The target was the DNA mismatch repair protein MutS from Acidobacteriota, possibly a single domain of it.

Target sequence: MTEDEQPVELPIEDSIDLHTFAPRDIPDVVASYLEAAQEAGFEEVRIIHGRGIGVQKERVRGVLEKSALVEAFEEATPDRGGWGATVVRLARLRSS

Starting nanobody, numbered sequentially along the chain: QVQLQESGGGLVQAGDSLRLSCAASGRTFSINSMGWFRQAPGKEREFVAASLPVDIYADSVKGRFTISRNNAKNTVYLQMNSLKPEDTAVYYCVAGTNELGGFSDDDNGDTYWGQGTQVTVSS

Structure prediction before any mutation:
């Protein structure tokens, strides 16, 4: 079988590490990232917020629950960061 | 292992524009993300803009500030339009070498900061 010559037309994943951002900036950073990632054509992003019950995880979850750009989100599998990361499936950008 | 040098700050009037530049040197091939934070007197440092695979902005500057990069020069720019007195701060360049994007915990030396450039906007 011949190899598919065309690369995937859209990137399927990207990620952002939130550790350096102040807690108060997290909502703005996450919201801007989701918007920009959707416009860039990513289908899935991984948000790295750290492990534990963590205040950062709750801040991230709060944004994801309210965002129209988010189709679904779930805790990353152990090999993708576990509960130190959240995997987000983005709503498809309506352009054609 | 990465050194950052900001420039372009200064004193301007409200409504003016400024363009900040940040040149990286050292192990620049490992830089994946660059961005800008700022700190006003008596306040905590806050996020302004970052160039990851995508560009992200704080709400307070969205529409007025534009981040861009020249990878050949290892330089990131912040075009600041419609400046307001509340934009007055020291602006810090940041670079991340984290393969995942963004700026990680710097225990491993994955995040580098410049010394800052002062921007003052008078009313």
């Amino acid at each position: 079988m011949t190899e598919d010559e065309q690369p995937v037309e859209l990137p399927i994943e990207d990620s952002i590490d939130l550790h350096t951002f102040a807690p108060r900036d997290i909502p703005d950073v996450v919201a801007s990232y989701l918007e920009a990632a959707q416009e860039a054509g990513f289908e899935e992003v991984r948000i790295i917020h750290g492990r534990g019950i963590g205040v950062q995880k709750e801040r991230v979850r709060g944004v994801l629950e309210k965002s129209a750009l988010v189709e679904a989100f779930e805790e990353a599998t152990p090999d993708r960061g576990g509960w130190g990361a959240t995997v987000v499936r983005l709503a498809r950008l309506r352009s054609s | 292992q990465v050194q950052l040098q900001e420039s372009g700050g200064g004193l301007v009037q409200a409504g003016d524009s400024l363009r900040l530049s940040c040149a990286a040197s050292g192990r620049t091939f490992s830089i994946n993300s660059m961005g800008w934070f700022r700190q006003a007197p008596g306040k905590e440092r806050e996020f302004v803009a970052a160039s990851l695979p995508v560009d992200i902005y704080a709400d307070s500057v969205k529409g007025r500030f534009t981040i861009s990069r020249n990878n050949a020069k290892n330089t990131v720019y912040l075009q600041m339009n419609s400046l307001k007195p509340e934009d007055t701060a020291v602006y810090y360049c940041v670079a991340g070498t984290n393969e995942l994007g963004g700026f990680s915990d710097d225990d491993n030396g994955d995040t580098y900061w410049g010394q800052g450039t002062q921007v003052t906007v008078s009313s």

Every structure and every verdict on binding here came from computation, with no experiment behind it.

Trial 1 combined F103Y and S104N in the binder's CDR3, and the predicted effect was strongly negative. F103 had packed against the target's T20 and F21 and made backbone hydrogen bonds with T20, while S104 only grazed that loop. The variant had no reliable binding pose. An added hydroxyl may have been awkward in a nonpolar contact, but the two mutations could not be judged separately.

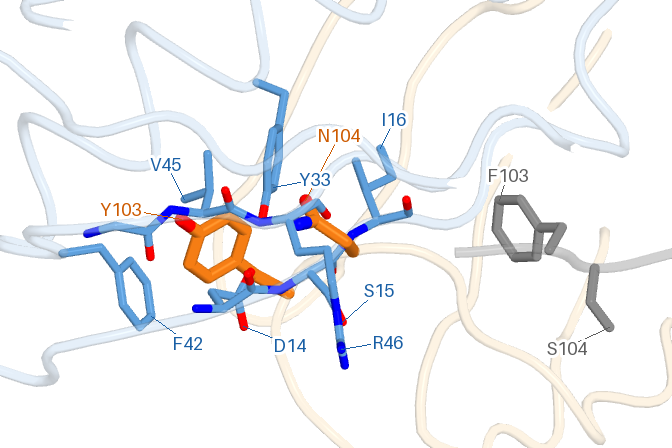
F103Y and S104N overlaid on the earlier pose near target D14, S15, I16 and Y33, with old side chains gray, new ones orange and target residues blue. Each close-up shows one of several predicted models, with close polar atoms joined by dashes; some don't hold up in repeat predictions, and the text doesn't count them.

Trial 2 made N98Q in CDR3, with a strongly negative predicted effect. N98 had hydrogen-bonded to the target's D17, on a strand, and with glutamine the complex could not be modelled confidently. The amide was kept and moved out by one carbon, so the contacts did little to explain so large a loss.

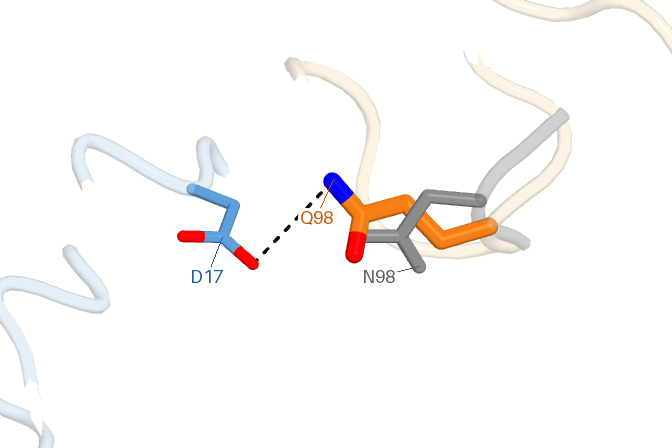
N98Q beside target D17.

Trial 3 paired Y57F in CDR2 with L100D in CDR3. The predicted effect was negative. Y57 had bonded to the target's S32 through a backbone hydrogen bond, and L100 had done likewise with S15 while packing on I48. No dependable pose emerged. Aspartate may have been unwelcome near a strand already carrying D14 and D17, though neither mutation was tested alone.

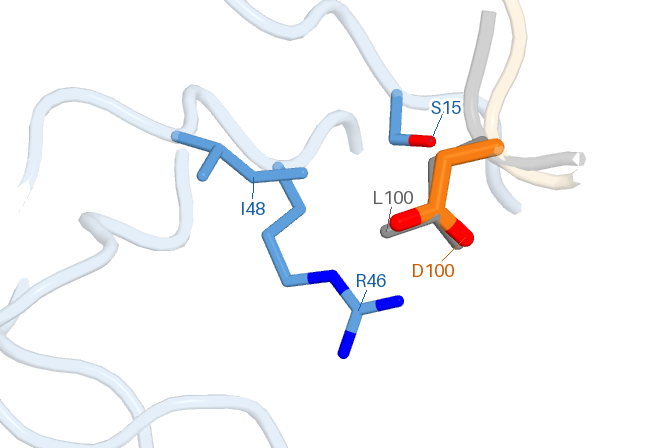
L100D overlaid on the earlier pose, with target S15, R46 and I48.

In trial 4, the CDR2 mutation D55E had a negative predicted effect. D55 had only brushed the target's A36, yet the longer acid left the binder's placement uncertain. That faint contact did not account for the result.

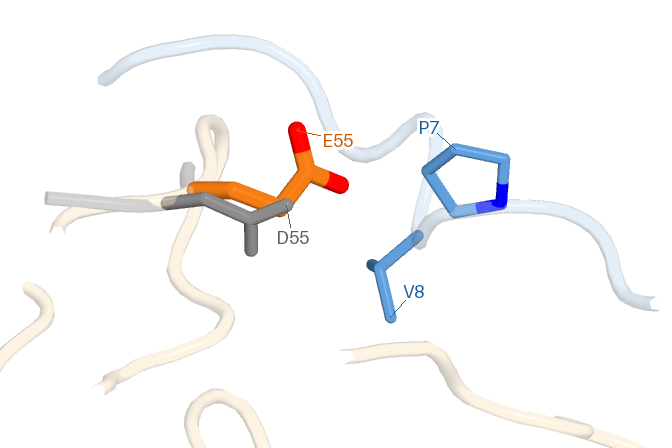
D55E with target P7 and V8.

Trial 5 tried Y57L, and its predicted effect was strongly negative. The old hydrogen bond to the target's S32 involved the backbone and need not have depended on tyrosine, but the variant had no credible pose. One inference was that the aromatic ring helped hold this part of CDR2 in shape.

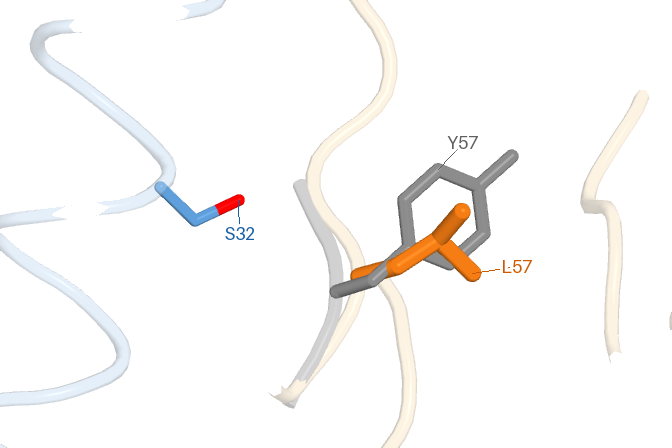
Y57L overlaid on the earlier pose, next to target S32.

For trial 6, D59Y in CDR2 together with G102D in CDR3, the predicted effect was strongly negative. D59 had rested against the target's D28, an unfavorable meeting of like charges, and G102 had made only marginal contact with D17. The variant could not be placed with confidence. Any relief at position 59 may have been outweighed by putting a new acid near D17, or by losing glycine's flexibility.

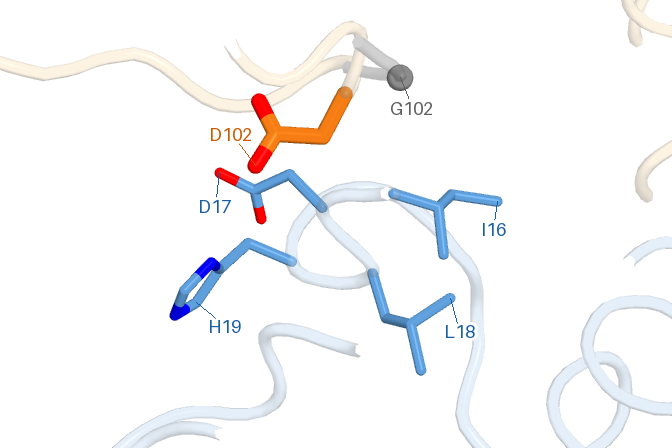
G102D overlaid on the earlier pose, with target I16, D17, L18 and H19.

Trial 7 brought L52I in CDR2 and F103M in CDR3, again with a strongly negative predicted effect. L52 had packed on the target's I16 and Y33, and F103 on T20 and F21. Both replacements were hydrophobic, but no trustworthy pose remained. Shape probably mattered at one or both sites, since isoleucine branches closer to the backbone and methionine lacks a flat ring.

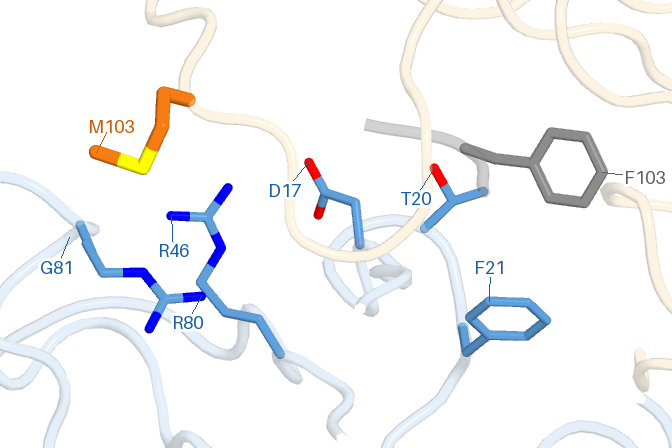
F103M overlaid on the earlier pose, with target D17, T20, F21 and R46.

Trial 8 joined Y57R to the CDR3 mutation D105L, and the predicted effect was negative. Y57 had supplied the backbone bond to the target's S32, whereas D105 had lain at the fringe of H19 and T20. The variant's pose was unresolved. Losing the ring at 57 was a plausible cause, though D105L could also have contributed.

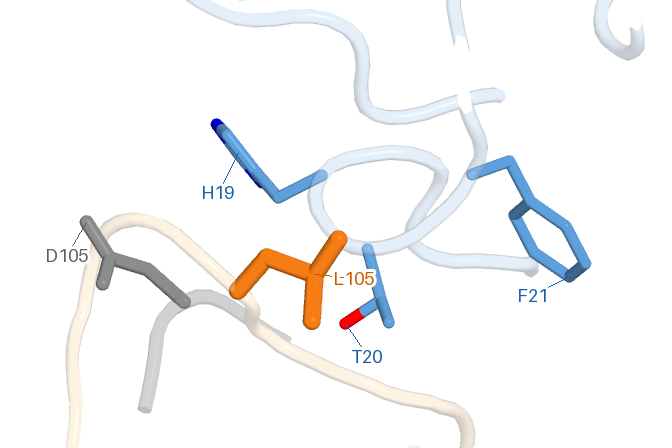
D105L overlaid on the earlier pose, with target H19, T20 and F21.

Trial 9 made L100N, and the predicted effect was positive. Leucine had packed on the target's I48 and reached S15 through a backbone hydrogen bond. Asparagine kept the I48 contact, and both hydrogen-bonded to and packed against S15. Elsewhere, the binder's framework E44 gained a backbone hydrogen bond with the target's R24. A neutral amide seemed to suit this partly polar site, offering hydrogen bonds without the charge of the aspartate in trial 3. This variant replaced the starting design as the incumbent.

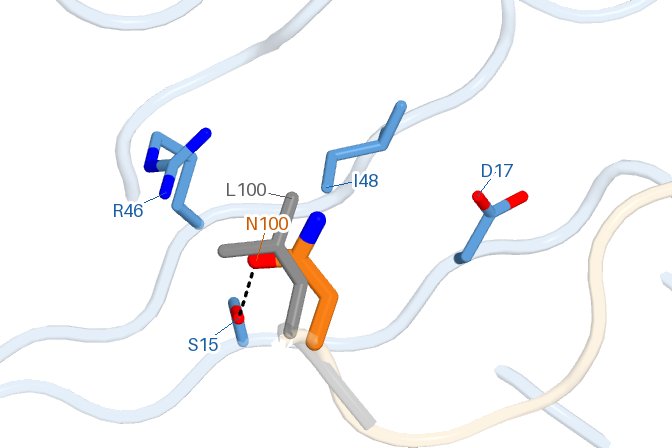
L100N among target S15, D17, R46 and I48.

The predicted effect of N98P, in trial 10, was strongly negative. N98 barely reached the target's D17 in the incumbent, yet proline left no convincing pose. Proline restricts the backbone and cannot donate a hydrogen bond, so it may have distorted CDR3.

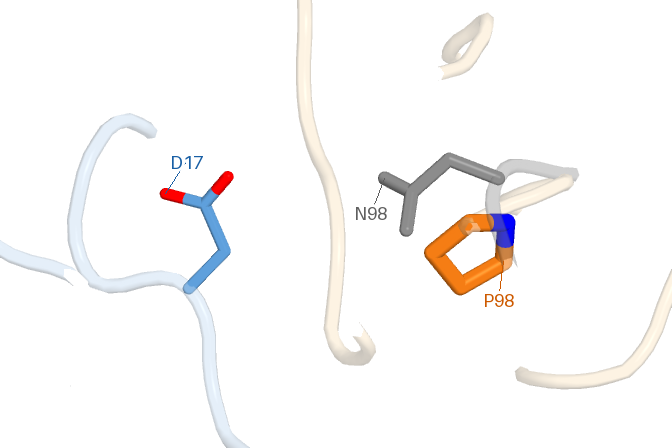
N98P beside target D17.

Trial 11 combined Y57S with N98L, for a strongly negative predicted effect. Y57 had still held its backbone bond to the target's S32, and N98 its slight contact with D17. The variant had no reliable pose. Either removing the ring or placing a greasy side chain by a carboxylate could have been responsible.

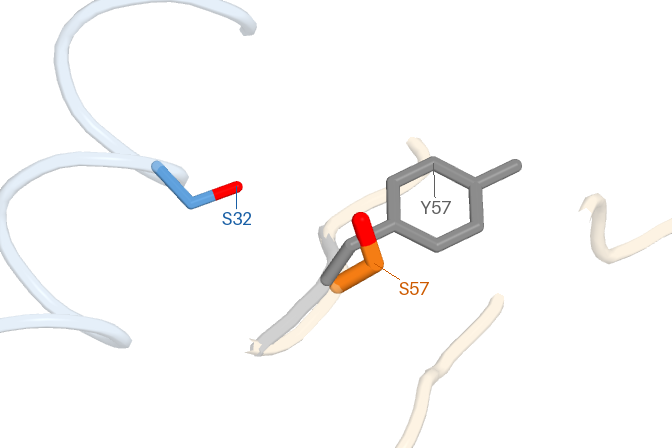
Y57S overlaid on the earlier pose, next to target S32.

Trial 12 made V54G in CDR2, and the predicted effect was strongly negative. Valine had packed against Y33 and A36 on the target's helix, and without it the binder could not be positioned confidently. Glycine probably gave up that nonpolar contact and loosened the loop as well.

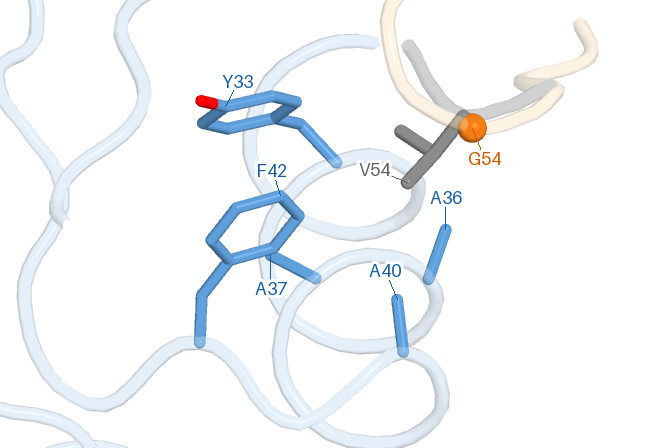
V54G overlaid on the earlier pose, with target Y33, A36, A37, A40 and F42.

Trial 13 paired Y57F with S104R. The predicted effect was strongly positive. F57 kept the backbone bond to the target's S32, suggesting that the tyrosine hydroxyl was dispensable. In the incumbent, S104 had made a backbone hydrogen bond with T20. R104 instead formed a salt bridge with D17, and both hydrogen-bonded to and packed on H19, although the link from the binder's E44 to the target's R24 was lost. The new contacts pointed to arginine, whose long, positive side chain suited the acidic D17, but no variant isolated its share. Both mutations passed into the new incumbent.

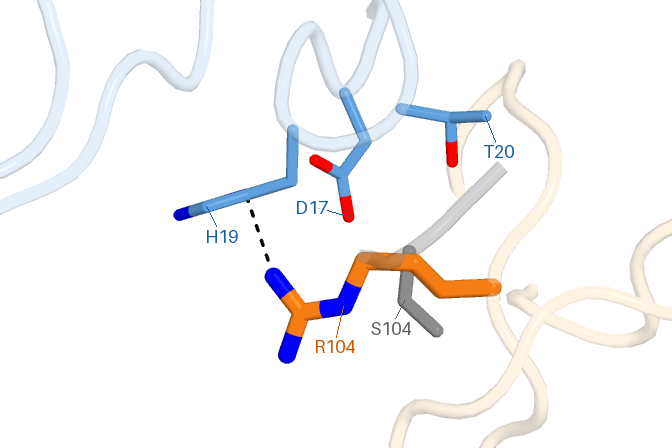
S104R with target D17, H19 and T20.

In trial 14, N100L and R104T together had a strongly negative predicted effect. In the incumbent, N100 had hydrogen-bonded to the target's S15 and R46 and packed on S15 and I48, while R104 had engaged D17 and H19. No dependable pose survived. Leucine had been tolerated at 100 in the starting design, which made the lost salt bridge a likely contributor, though both sites had changed at once.

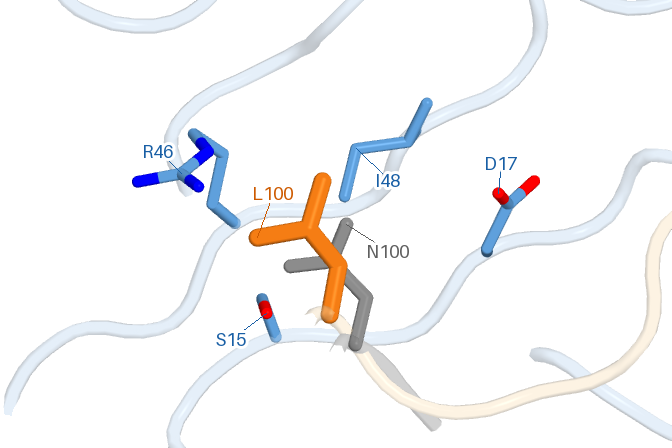
N100L among target S15, D17, R46 and I48.

Trial 15 tried V54M, and the predicted effect was negative. Methionine kept valine's contacts with the target's Y33 and A36 and extended to A37 and F42, and the binder's E44 regained its backbone bond with R24. The contacts thus did not explain the loss. Taken with V54G, the result suggested that this spot preferred a compact hydrophobic residue, perhaps because a long, flexible one is costly to hold still.

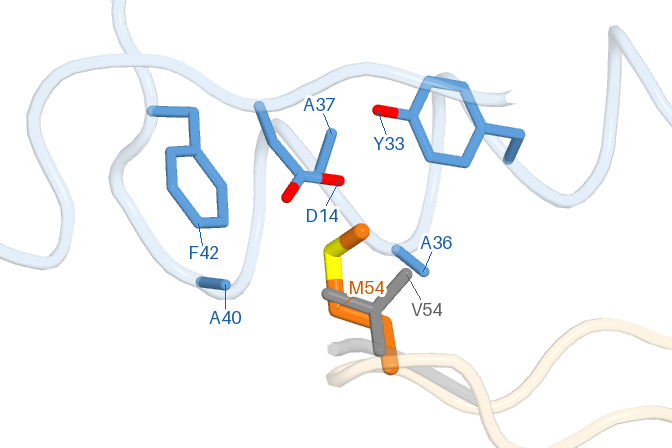
V54M with target Y33, A36, A37 and F42.

Trial 16 combined D59R with N98Q, and the predicted effect was positive. R59 still packed on the target's D28, but a salt bridge replaced the repulsion between two acids. Q98 kept the hydrogen bond that N98 made to D17 in the incumbent, and added packing there. The binder's E46 gained a salt bridge with the target's R24, while its N100 lost the bond to R46. Because N98Q alone had fared badly in trial 2, the charge reversal was the likelier source of the gain, but the background had changed since then and the credit could not be divided. Both mutations were kept.

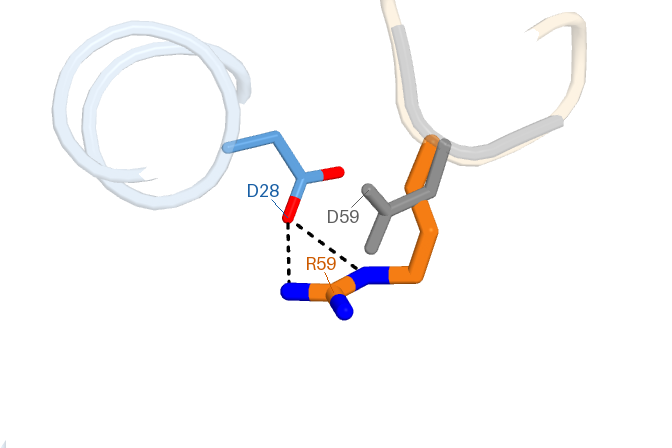
D59R beside target D28.

That variant was the best overall. It carried Y57F, D59R, N98Q, L100N and S104R, had a confidently modelled interface, and was predicted to be far better than the start.

Final sequence: QVQLQESGGGLVQAGDSLRLSCAASGRTFSINSMGWFRQAPGKEREFVAASLPVDIFARSVKGRFTISRNNAKNTVYLQMNSLKPEDTAVYYCVAGTQENGGFRDDDNGDTYWGQGTQVTVSS

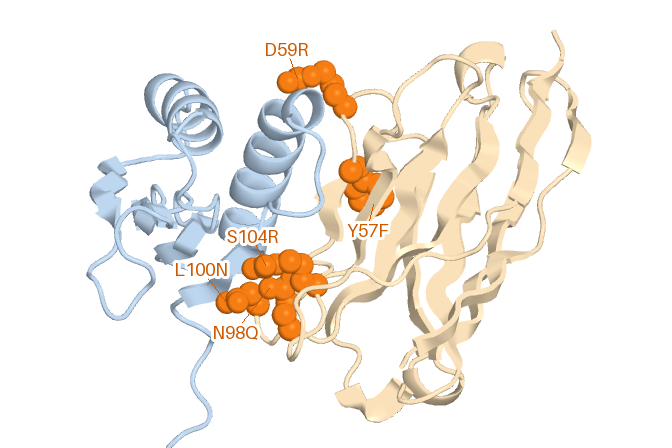
The whole final complex, with the target pale blue, the binder pale orange and the side chains that differ from the start as orange spheres.

Overall, the predictions favored a binder that combined nonpolar packing with charges complementary to the target's. On the target's strands, they favored neutral amides at binder positions 98 and 100, facing D17 and S15, with G101 bonding backbone to backbone. The best design placed arginines at 104 and 59 against the target's D17 and D28, each introduced alongside another mutation. Its framework, never mutated, added salt bridges from E44 and E46 to the target's R24 and from K62 to E35.

For packing, the predictions favored keeping the binder's F103 on the target's T20 and F21, with framework F37, F47 and W113 around the same loop. In CDR2 they favored L52 on the target's I16, a compact V54 and I56 against the helix around Y33, and an aromatic ring at 57. They disfavored glycine or methionine at 54, proline at 98, and variants that lost the ring at 57 or brought new acids near D17. Conservative mutations were not reliably safe, and additional contacts did not always improve predicted binding.